Design review of an antibody Fv against a molybdopterin synthase subunit

The target was the molybdopterin synthase sulfur carrier subunit from Candidatus Hadarchaeia.

Target sequence: MKIKVTFYTRLKEFTGEAQTTVELEENGTVLDLMKKLAEKYGKPFEEYVLDPNQGIKPYIKVVAKAPATGEKLKDGSSVSILLDTDAFLKGRKEVEIYPIIGGG

Starting Fv, numbered sequentially along each chain: VH: EVQLQQSGPELVKPGASVKISCKASGYTFTIYNMNWMKQSPEKSLEWIGEIDPITGKTTDNQKFKAKATLTVDKSSSTAYMQLKSLTSEDSAVYYCARYDLLYWGQGTSVTVSS VL: DIVLTQSPASLAVSLGQRATISCRASESLHDEDFNLLQWYQQKPGQPPKVLIYAAFLLISGVPARFSGSGSGTDFSLNIHPVEEDDIAMYFCQQSRDFPLTFGGGTKLEIK

Predicted structure:
């Protein structure tokens, strides 16, 4: 499956581009997506988004653009859904990746 | 499955100390800072502080700096909060939660009675 | 400290109608591209459960009838349609600055 990925804020400094497309297996997860992106963009990107113990850094948020199947607002408007590391990307066409770093 | 399991209820006398535990499972303990919150029956939630499980370094709410001490034991994937010099104002439910605040412990009730 | 003021303190809504809960911050919660405000639901005897992250991001598994809006200092949580399972306390919380702070809460009841 093909996933369109949009990068926000400092991620664009590591990628040099605002958007890309990644091919995943049909059972690909958010973590699988991040690993593919790390292969594409190299070490500086990898170190910013992944932990050496193979998790996504807590401040990295992966957001699906709704609706996926069954995820509709009553009024039909779009919903942005924050995905967990192990979430399957089946049925998604687009994701956005944000570094969201608060006071903590 | 991510789980934060807190120690059981505490009934203590004024002036005593209590140490609450928060055992993490289902994720790599060292990736996320651990947060602690206080909820009094008629008050909003209050943030006590957070601890970095790798370094043991804390960021503390100044309101609780003299009251609460945060520690971790990496080998058991457990965070601790010690509350000292307890008064009736410390009677509350205390929560641990991960940095992303998506996962909270079940809460630990502390009752300080004379 | 950033003060969060919720209104109303208590809200009674008929099933199927819209509930709107406001949260006003004493300082802007905007940081880069985001407003660092979360919304929580808490039922009696349970820990808070996050519904909305960064003002408008719906947490996976939360029903789409929950939505967040607002920016800067003024934020809203909307529930439409209200269902019986929505009877709870609702809190806003900011993560722009330490100390992290919470709103005073809003109790939602069904008429």
């Amino acid at each position: 499956m093909k996933i369109k990925v949009t990068f926000y804020t400092r991620l664009k400094e590591f990628t040099g581009e605002a958007q890309t497309t990644v091919e995943l297996e049909e059972n690909g997860t958010v973590l699988d997506l991040m690993k593919k992106l790390a292969e594409k963009y190299g070490k500086p990107f990898e170190e910013y988004v992944l932990d050496p113990n193979q998790g996504i850094k807590p401040y990295i948020k992966v957001v699906a653009k709704a609706p996926a199947t069954g995820e509709k607002l009553k009024d039909g408007s779009s919903v942005s859904i924050l995905l967990d590391t192990d979430a399957f990307l089946k049925g998604r066409k687009e994701v956005e990746i944000y570094p969201i770093i608060g006071g903590g | 499955e991510v789980q934060l399991q807190q120690s059981g209820p505490e009934l203590v006398k004024p002036g005593a100390s209590v140490k609450i535990s928060c055992k993490a499972s289902g994720y790599t303990f060292t990736i996320y800072n651990m947060n602690w919150m206080k909820q009094s029956p008629e008050k909003s939630l209050e943030w006590i502080g957070e601890i970095d499980p790798i370094t043991g370094k804390t960021t503390d709410n100044q309101k609780f700096k003299a009251k609460a001490t945060l520690t971790v034991d990496k080998s058991s994937s457990t965070a601790y909060m010690q509350l000292k010099s307890l008064t009736s104002e410390d009677s509350a439910v205390y929560y641990c939660a991960r940095y992303d605040l998506l996962y909270w412990g079940q809460g630990t009730s502390v009752t300080v009675s004379s | 400290d950033i003060v969060l003021t919720q209104s109303p303190a208590s809200l009674a809504v008929s099933l199927g109608q819209r509930a709107t809960i406001s949260c006003r911050a004493s300082e802007s919660l905007h940081d880069e591209d985001f407003n660092l405000l979360q919304w929580y639901q808490q039922k009696p005897g349970q820990p808070p459960k996050v519904l909305i992250y960064a003002a408008f991001l719906l947490i996976s598994g939360v029903p789409a009838r929950f939505s967040g809006s607002g920016s800067g200092t003024d934020f809203s949580l909307n529930i439409h349609p209200v269902e019986e399972d929505d009877i709870a306390m609702y809190f806003c919380q900011q993560s722009r600055d330490f100390p992290l702070t919470f709103g005073g809460g809003t109790k939602l009841e069904i008429k």

All structures and outcomes described here were computed, not measured in the laboratory.

Step 1 made heavy Tyr99Leu in CDR-H3 and light Leu36Ser in CDR-L1. According to the prediction, the Fv became far worse at holding the target. Heavy Tyr99 had rested against target Pro58, while light Leu36 had grazed target Ile100 through Gly102. The variant could not be placed reliably, leaving the cause unclear, and the starting Fv remained the working design.

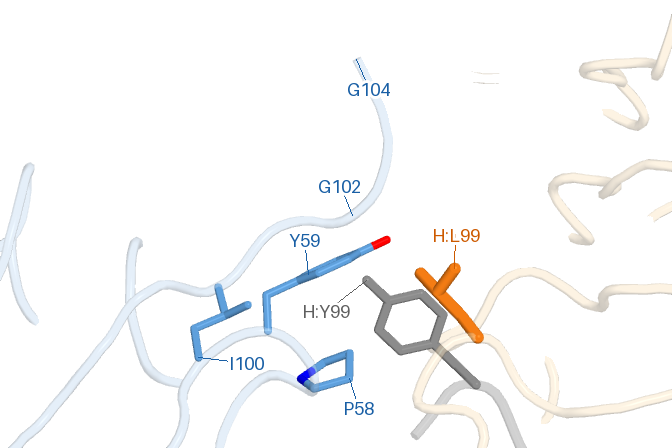
Heavy Tyr99Leu, with the old side chain gray, the new one orange, and target residues including Pro58 and Gly104 blue. Throughout, dashed lines are the polar contacts of just the one model drawn; some don't hold up in repeat predictions, and the text doesn't count them.

Step 2 combined light Phe56Trp and Leu58Ala in CDR-L2 with light Arg96Ala and Phe98Trp in CDR-L3. The variant's predicted grip was much looser, and it was dropped. The original residues had met target Val79 through Leu82 and Gly103. Removing the leucine's hydrophobic packing may have hurt, but no dependable structure emerged to support this.

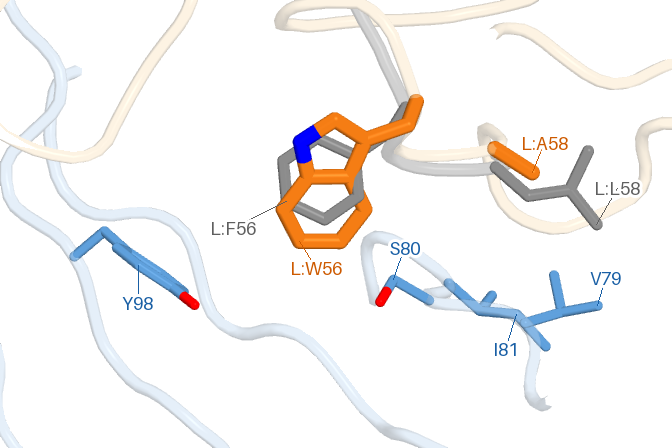
Light Leu58Ala and Phe56Trp beside target Val79, Ser80 and Ile81.

When step 3 introduced heavy Ile31Thr in CDR-H1 and heavy Leu102His in CDR-H3, the modelled complex was tighter, and this became the working design. Thr31 kept the contact with target Pro58 and hydrogen bonded to target Asp51, a carboxylate plausibly better suited to a hydroxyl than to isoleucine. His102 only brushed target Leu82. Elsewhere, heavy Asp100 gained a salt bridge to target Lys61, and heavy Asn35 and Tyr99 engaged the target's glycine tail. Neither change could be credited alone.

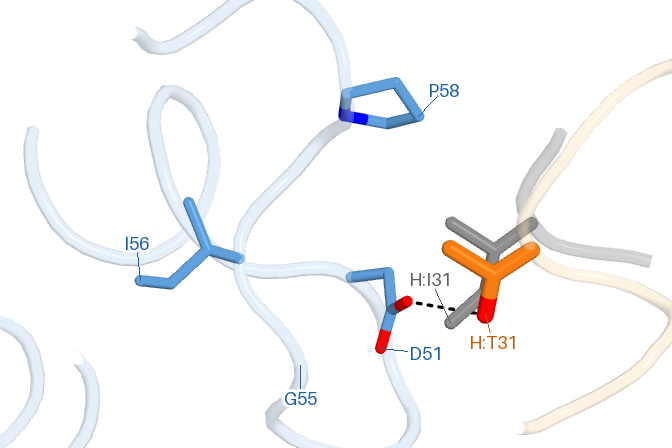
Heavy Ile31Thr with target Asp51 and Pro58.

Step 4, heavy Tyr32Ile in CDR-H1, presumably made binding inferior to that of the working design and was not kept. Isoleucine still met target Pro58, but neighbouring heavy Thr31 lost that contact and its bond to target Asp51. The aromatic ring may have helped position the loop.

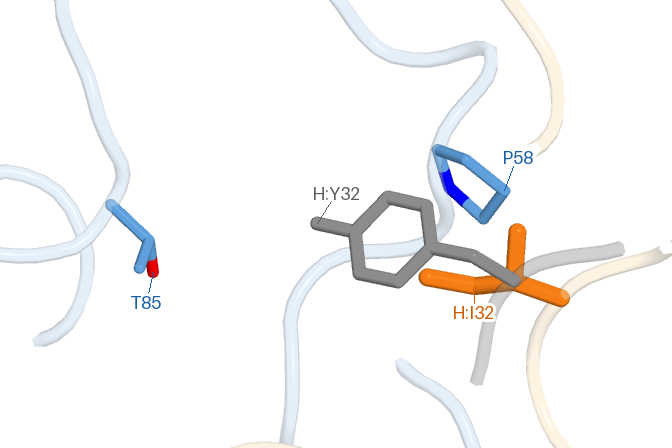
Heavy Tyr32Ile near target Pro58 and Thr85.

Step 5 made light Ser95Ala and Leu100Gln in CDR-L3, which were expected to compromise binding and were set aside. Ala95 kept the backbone hydrogen bond to target Gly103 but lost its packing there. Leu100 had lain against target Gly103 and Gly104, whereas the polar glutamine scarcely reached the tail, suggesting a poorer fit.

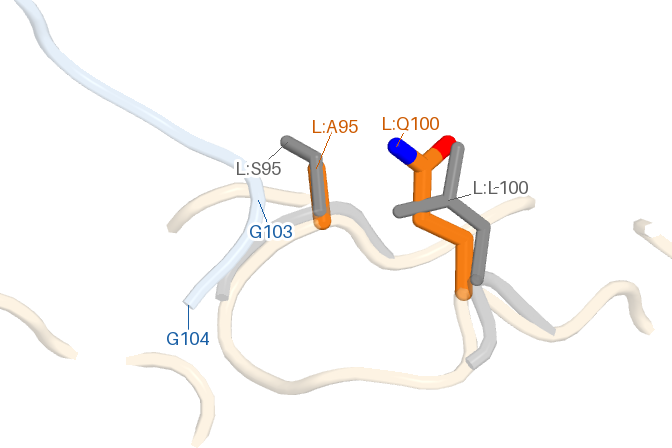
Light Ser95Ala and Leu100Gln with target Gly103 and Gly104.

Step 6 brought together heavy Tyr99Met and Tyr103Phe and light Phe34Val and Ser60Arg. Predicted binding went sharply downward, and the set was discarded. Phenylalanine lacked the hydroxyl of heavy Tyr103, a hydrogen-bond partner of target Asp84, and valine offered less surface where light Phe34 had covered target Tyr98 and Ile100. Without a trustworthy model, these remained only possible causes.

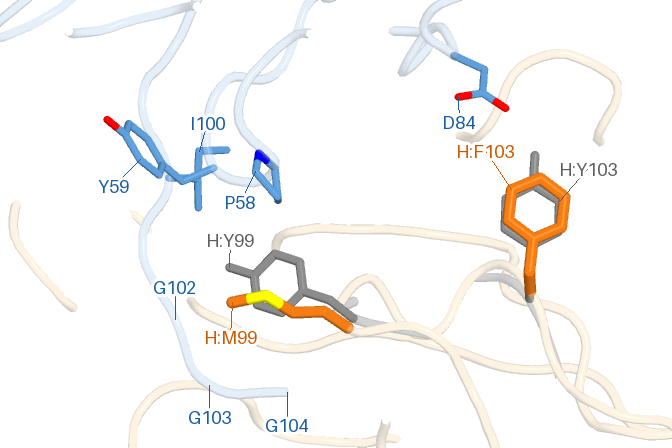
Heavy Tyr99Met and Tyr103Phe, overlaid on the earlier pose, near target Pro58, Asp84 and Gly104.

Step 7 paired heavy Tyr103Pro with light Tyr53Thr, a framework change. The Fv was predicted to hold the target far less well, so neither stayed. Proline gave up the bond to target Asp84. Light Tyr53 had spanned target Lys61, Leu82 and Ile100, but the short threonine only skimmed Leu82. Lost packing or a distorted CDR-H3 could have been responsible.

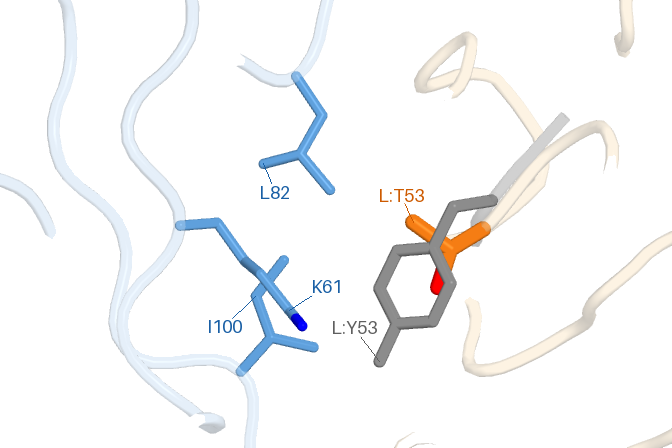
Light Tyr53Thr among target Lys61, Leu82 and Ile100.

Step 8 tried light Leu58Met, whose computed grip was looser, so leucine stayed. Methionine retained the backbone bonds to target Ser80 and Leu82 and touched target Val79 as well as Ile81. The contacts did not explain the decline.

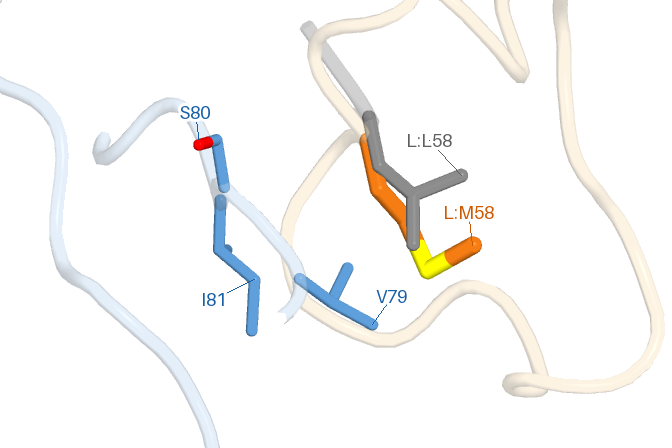
Light Leu58Met against target Val79, Ser80 and Ile81.

With light Tyr53Gly and Leu57Trp in step 9, the modelled complex was much weaker, and the pair was rejected. Where Leu57 had touched only target Val63, tryptophan also covered the surface vacated by Tyr53. That apparently did not compensate. Heavy Asp100 also lost its salt bridge and sat near target Asp84, where like charges would repel.

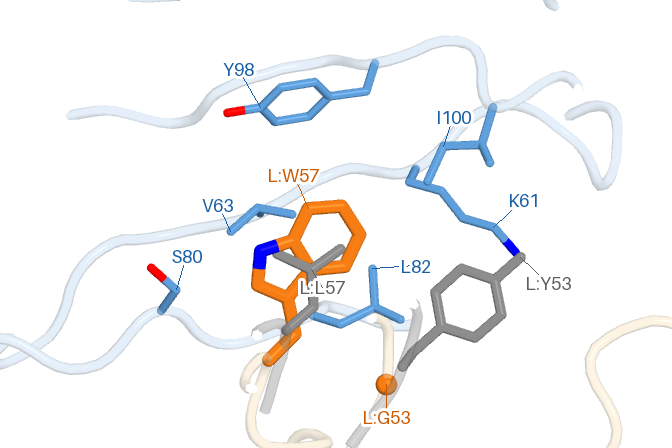
Light Leu57Trp and Tyr53Gly with target Lys61, Val63, Leu82 and Ile100.

Step 10, heavy Asn35His and Tyr103Lys, left predicted binding about on par with the working design, which was retained. The changes removed contacts with target Gly104 and Asp84 respectively, suggesting that neither contact was essential.

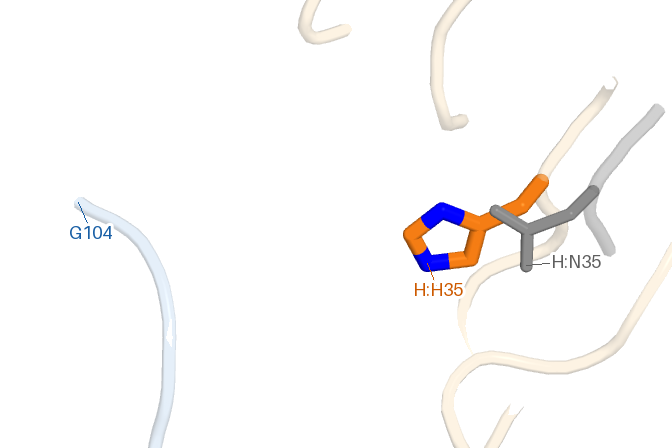
Heavy Asn35His near target Gly104.

Step 11 made heavy Tyr32Ala and Tyr103Lys with light Asp33Lys and Leu36Asn. Binding was expected to be badly compromised, and none was adopted. No reliable arrangement was found. Since heavy Tyr103Lys had been tolerated in step 10, suspicion fell on losing the heavy Tyr32 ring from target Pro58, or on the CDR-L1 changes near target Thr9 and Ile100.

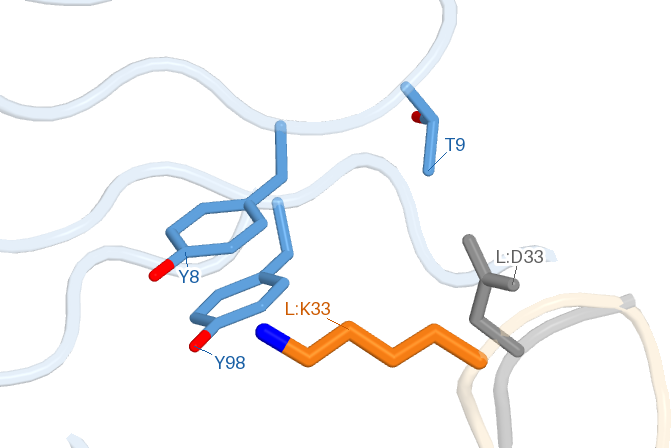
Light Asp33Lys, overlaid on the earlier pose, near target Tyr8, Thr9 and Tyr98.

Step 12, light Leu58Tyr, moved predicted binding downward and was not kept. The ring lay against target Leu73 and Val79 instead of Ile81, and light Ser60 lost its backbone bond to target Leu82. The extra bulk may have disturbed the pairing of CDR-L2 with this target strand.

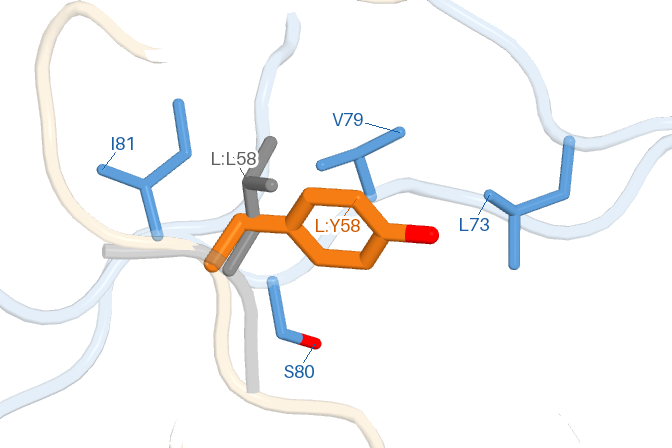
Light Leu58Tyr with target Leu73, Val79 and Ile81.

Step 13 combined light Asp33Tyr, Leu36Met, Leu58Val and Leu100Glu. By the prediction, the Fv held the target far worse, and the set was dropped. Tyr33 and Met36 gained packing against target Thr9 and Ile100, but Val58 met target Val79 in place of Ile81. Glu100 traded packing along the tail for a hydrogen bond to target Gly104, possibly bringing its charge too near the terminal carboxylate.

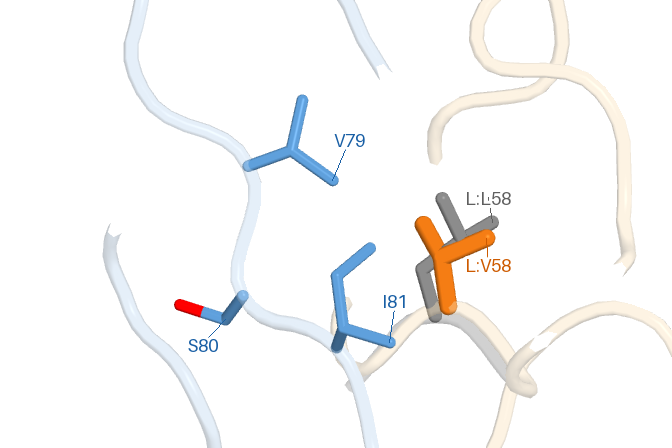
Light Leu58Val beside target Val79, Ser80 and Ile81.

Step 14 made light Ser60Gln in CDR-L2. Its predicted grip was tighter, and it joined the working design. The backbone bond to target Leu82 persisted, while the longer side chain lay along target Leu83 and hydrogen bonded to the backbone of target Asp84. That added reach probably explained the gain.

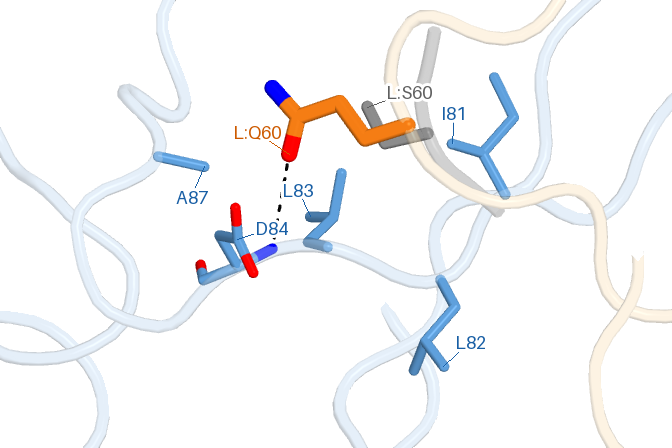
Light Ser60Gln with target Leu82, Leu83 and Asp84.

When step 15 introduced light Asp33Leu in CDR-L1, the modelled complex was tighter, and the change was carried forward. Aspartate had hardly reached target Thr9, whereas leucine settled against target Tyr8, Thr9 and Tyr98. This largely aromatic patch seemed to prefer a hydrophobic partner to a charge.

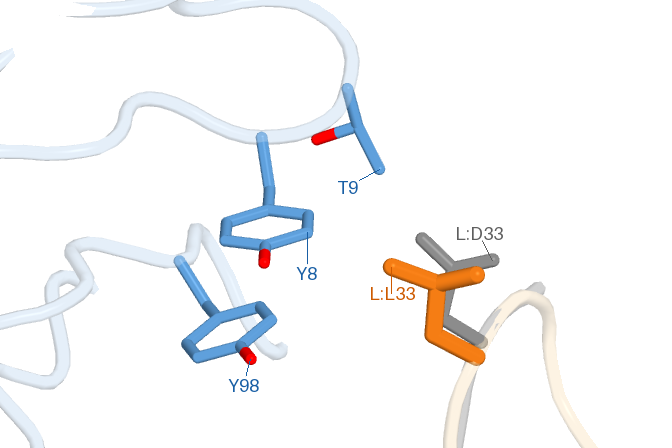
Light Asp33Leu with target Tyr8, Thr9 and Tyr98.

Step 16, heavy Tyr99Thr with light Phe98Arg, presumably left binding level with the working design, which stayed unchanged. Threonine lost the contact with target Pro58, while arginine kept the packing against target Gly103 and added a bond to its backbone. The effects may have cancelled, or both may have been small.

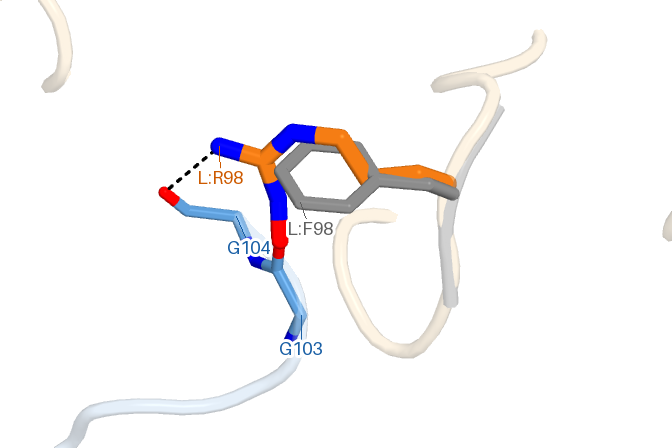
Light Phe98Arg near target Gly103 and Gly104.

Step 17 made heavy Tyr99Asp with light Tyr53Leu, Phe56Tyr and Ser95Asn. Binding was expected to suffer greatly, and the variant was abandoned. Tyr56 and Asn95 preserved the earlier contacts, but Asp99 nearly lost target Pro58, Leu53 no longer reached target Ile100, and the salt bridge to target Lys61 disappeared. Removing the two tyrosines was a plausible, though unisolated, cause.

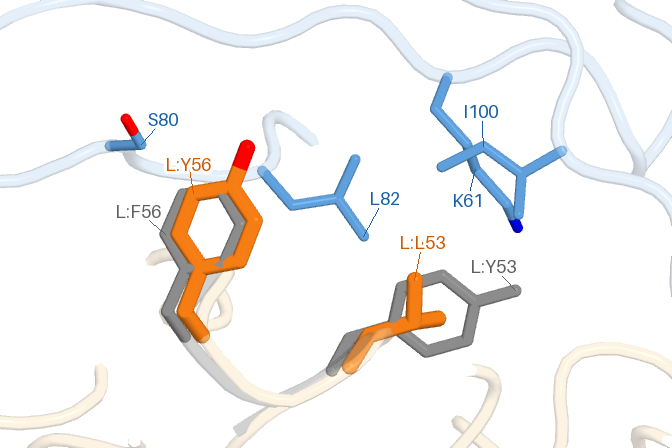
Light Tyr53Leu and Phe56Tyr with target Lys61, Ser80, Leu82 and Ile100.

Step 18 combined heavy Thr28Tyr in CDR-H1 with light Phe56Ser, Gln60Ile and Phe98Arg. Predicted binding moved upward, and all four were kept. Tyr28 made fuller contact with target Asn53. Ile60 gave up the bond to target Asp84 but packed against both Ile81 and Leu83, and Arg98 bonded to the backbone of target Gly102. Together these apparently outweighed Ser56's reduced contact with target Ser80 and the loss of the heavy Asp100 salt bridge.

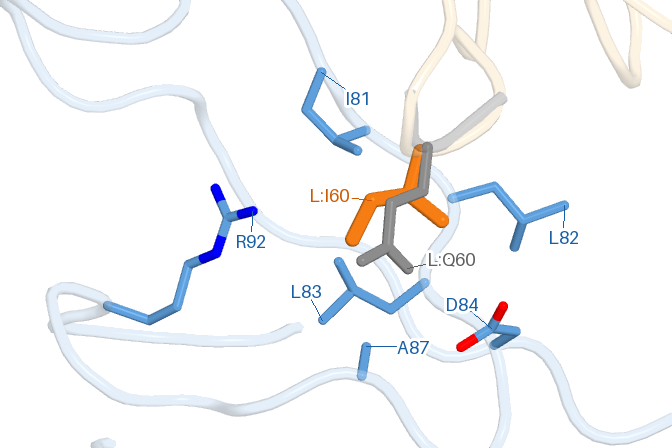
Light Gln60Ile among target Ile81, Leu82, Leu83 and Asp84.

The step 18 design was the best overall, with predicted binding far better than at the start. It carried heavy Thr28Tyr, Ile31Thr and Leu102His, and light Asp33Leu, Phe56Ser, Ser60Ile and Phe98Arg.

Final Fv: VH: EVQLQQSGPELVKPGASVKISCKASGYYFTTYNMNWMKQSPEKSLEWIGEIDPITGKTTDNQKFKAKATLTVDKSSSTAYMQLKSLTSEDSAVYYCARYDLHYWGQGTSVTVSS VL: DIVLTQSPASLAVSLGQRATISCRASESLHDELFNLLQWYQQKPGQPPKVLIYAASLLIIGVPARFSGSGSGTDFSLNIHPVEEDDIAMYFCQQSRDRPLTFGGGTKLEIK

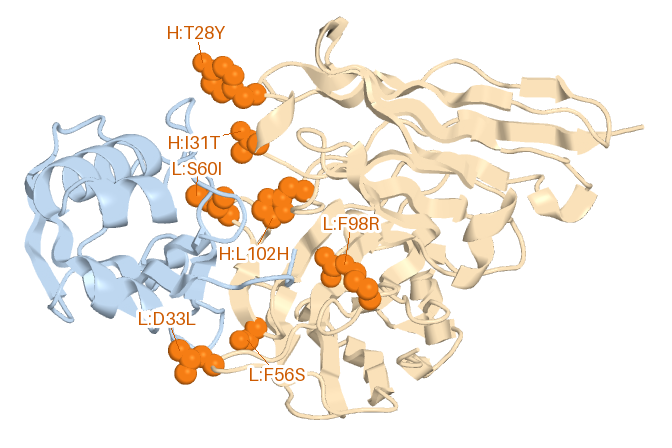
The whole final complex, with the target pale blue, the Fv pale orange and side chains that differ from the start as orange spheres.

The predictions favored backbone pairing of light 58 and 60 with target Ser80 and Leu82, with leucine at light 58 and a side chain at light 60, glutamine or isoleucine, able to reach target Leu83. They also favored light Leu33 against target Tyr8 and Tyr98, and aromatic heavy Tyr32 on target Pro58. Combined changes gave less direct support to light Tyr53 over target Lys61 and Leu82, light Phe34 over target Ile100, and a hydroxyl at heavy 31 beside target Asp51. In the final model, heavy Tyr99 and light Tyr53, Ser95 and Arg98 held the target's glycine tail through hydrogen bonds to its backbone.

The changes to avoid were replacing light Leu58 and shrinking heavy Tyr32 or light Tyr53. Variants with a polar residue at light 36 or 100 also fared poorly, though always alongside other changes. The heavy Tyr103 bond to target Asp84 and the salt bridge to target Lys61 appeared dispensable.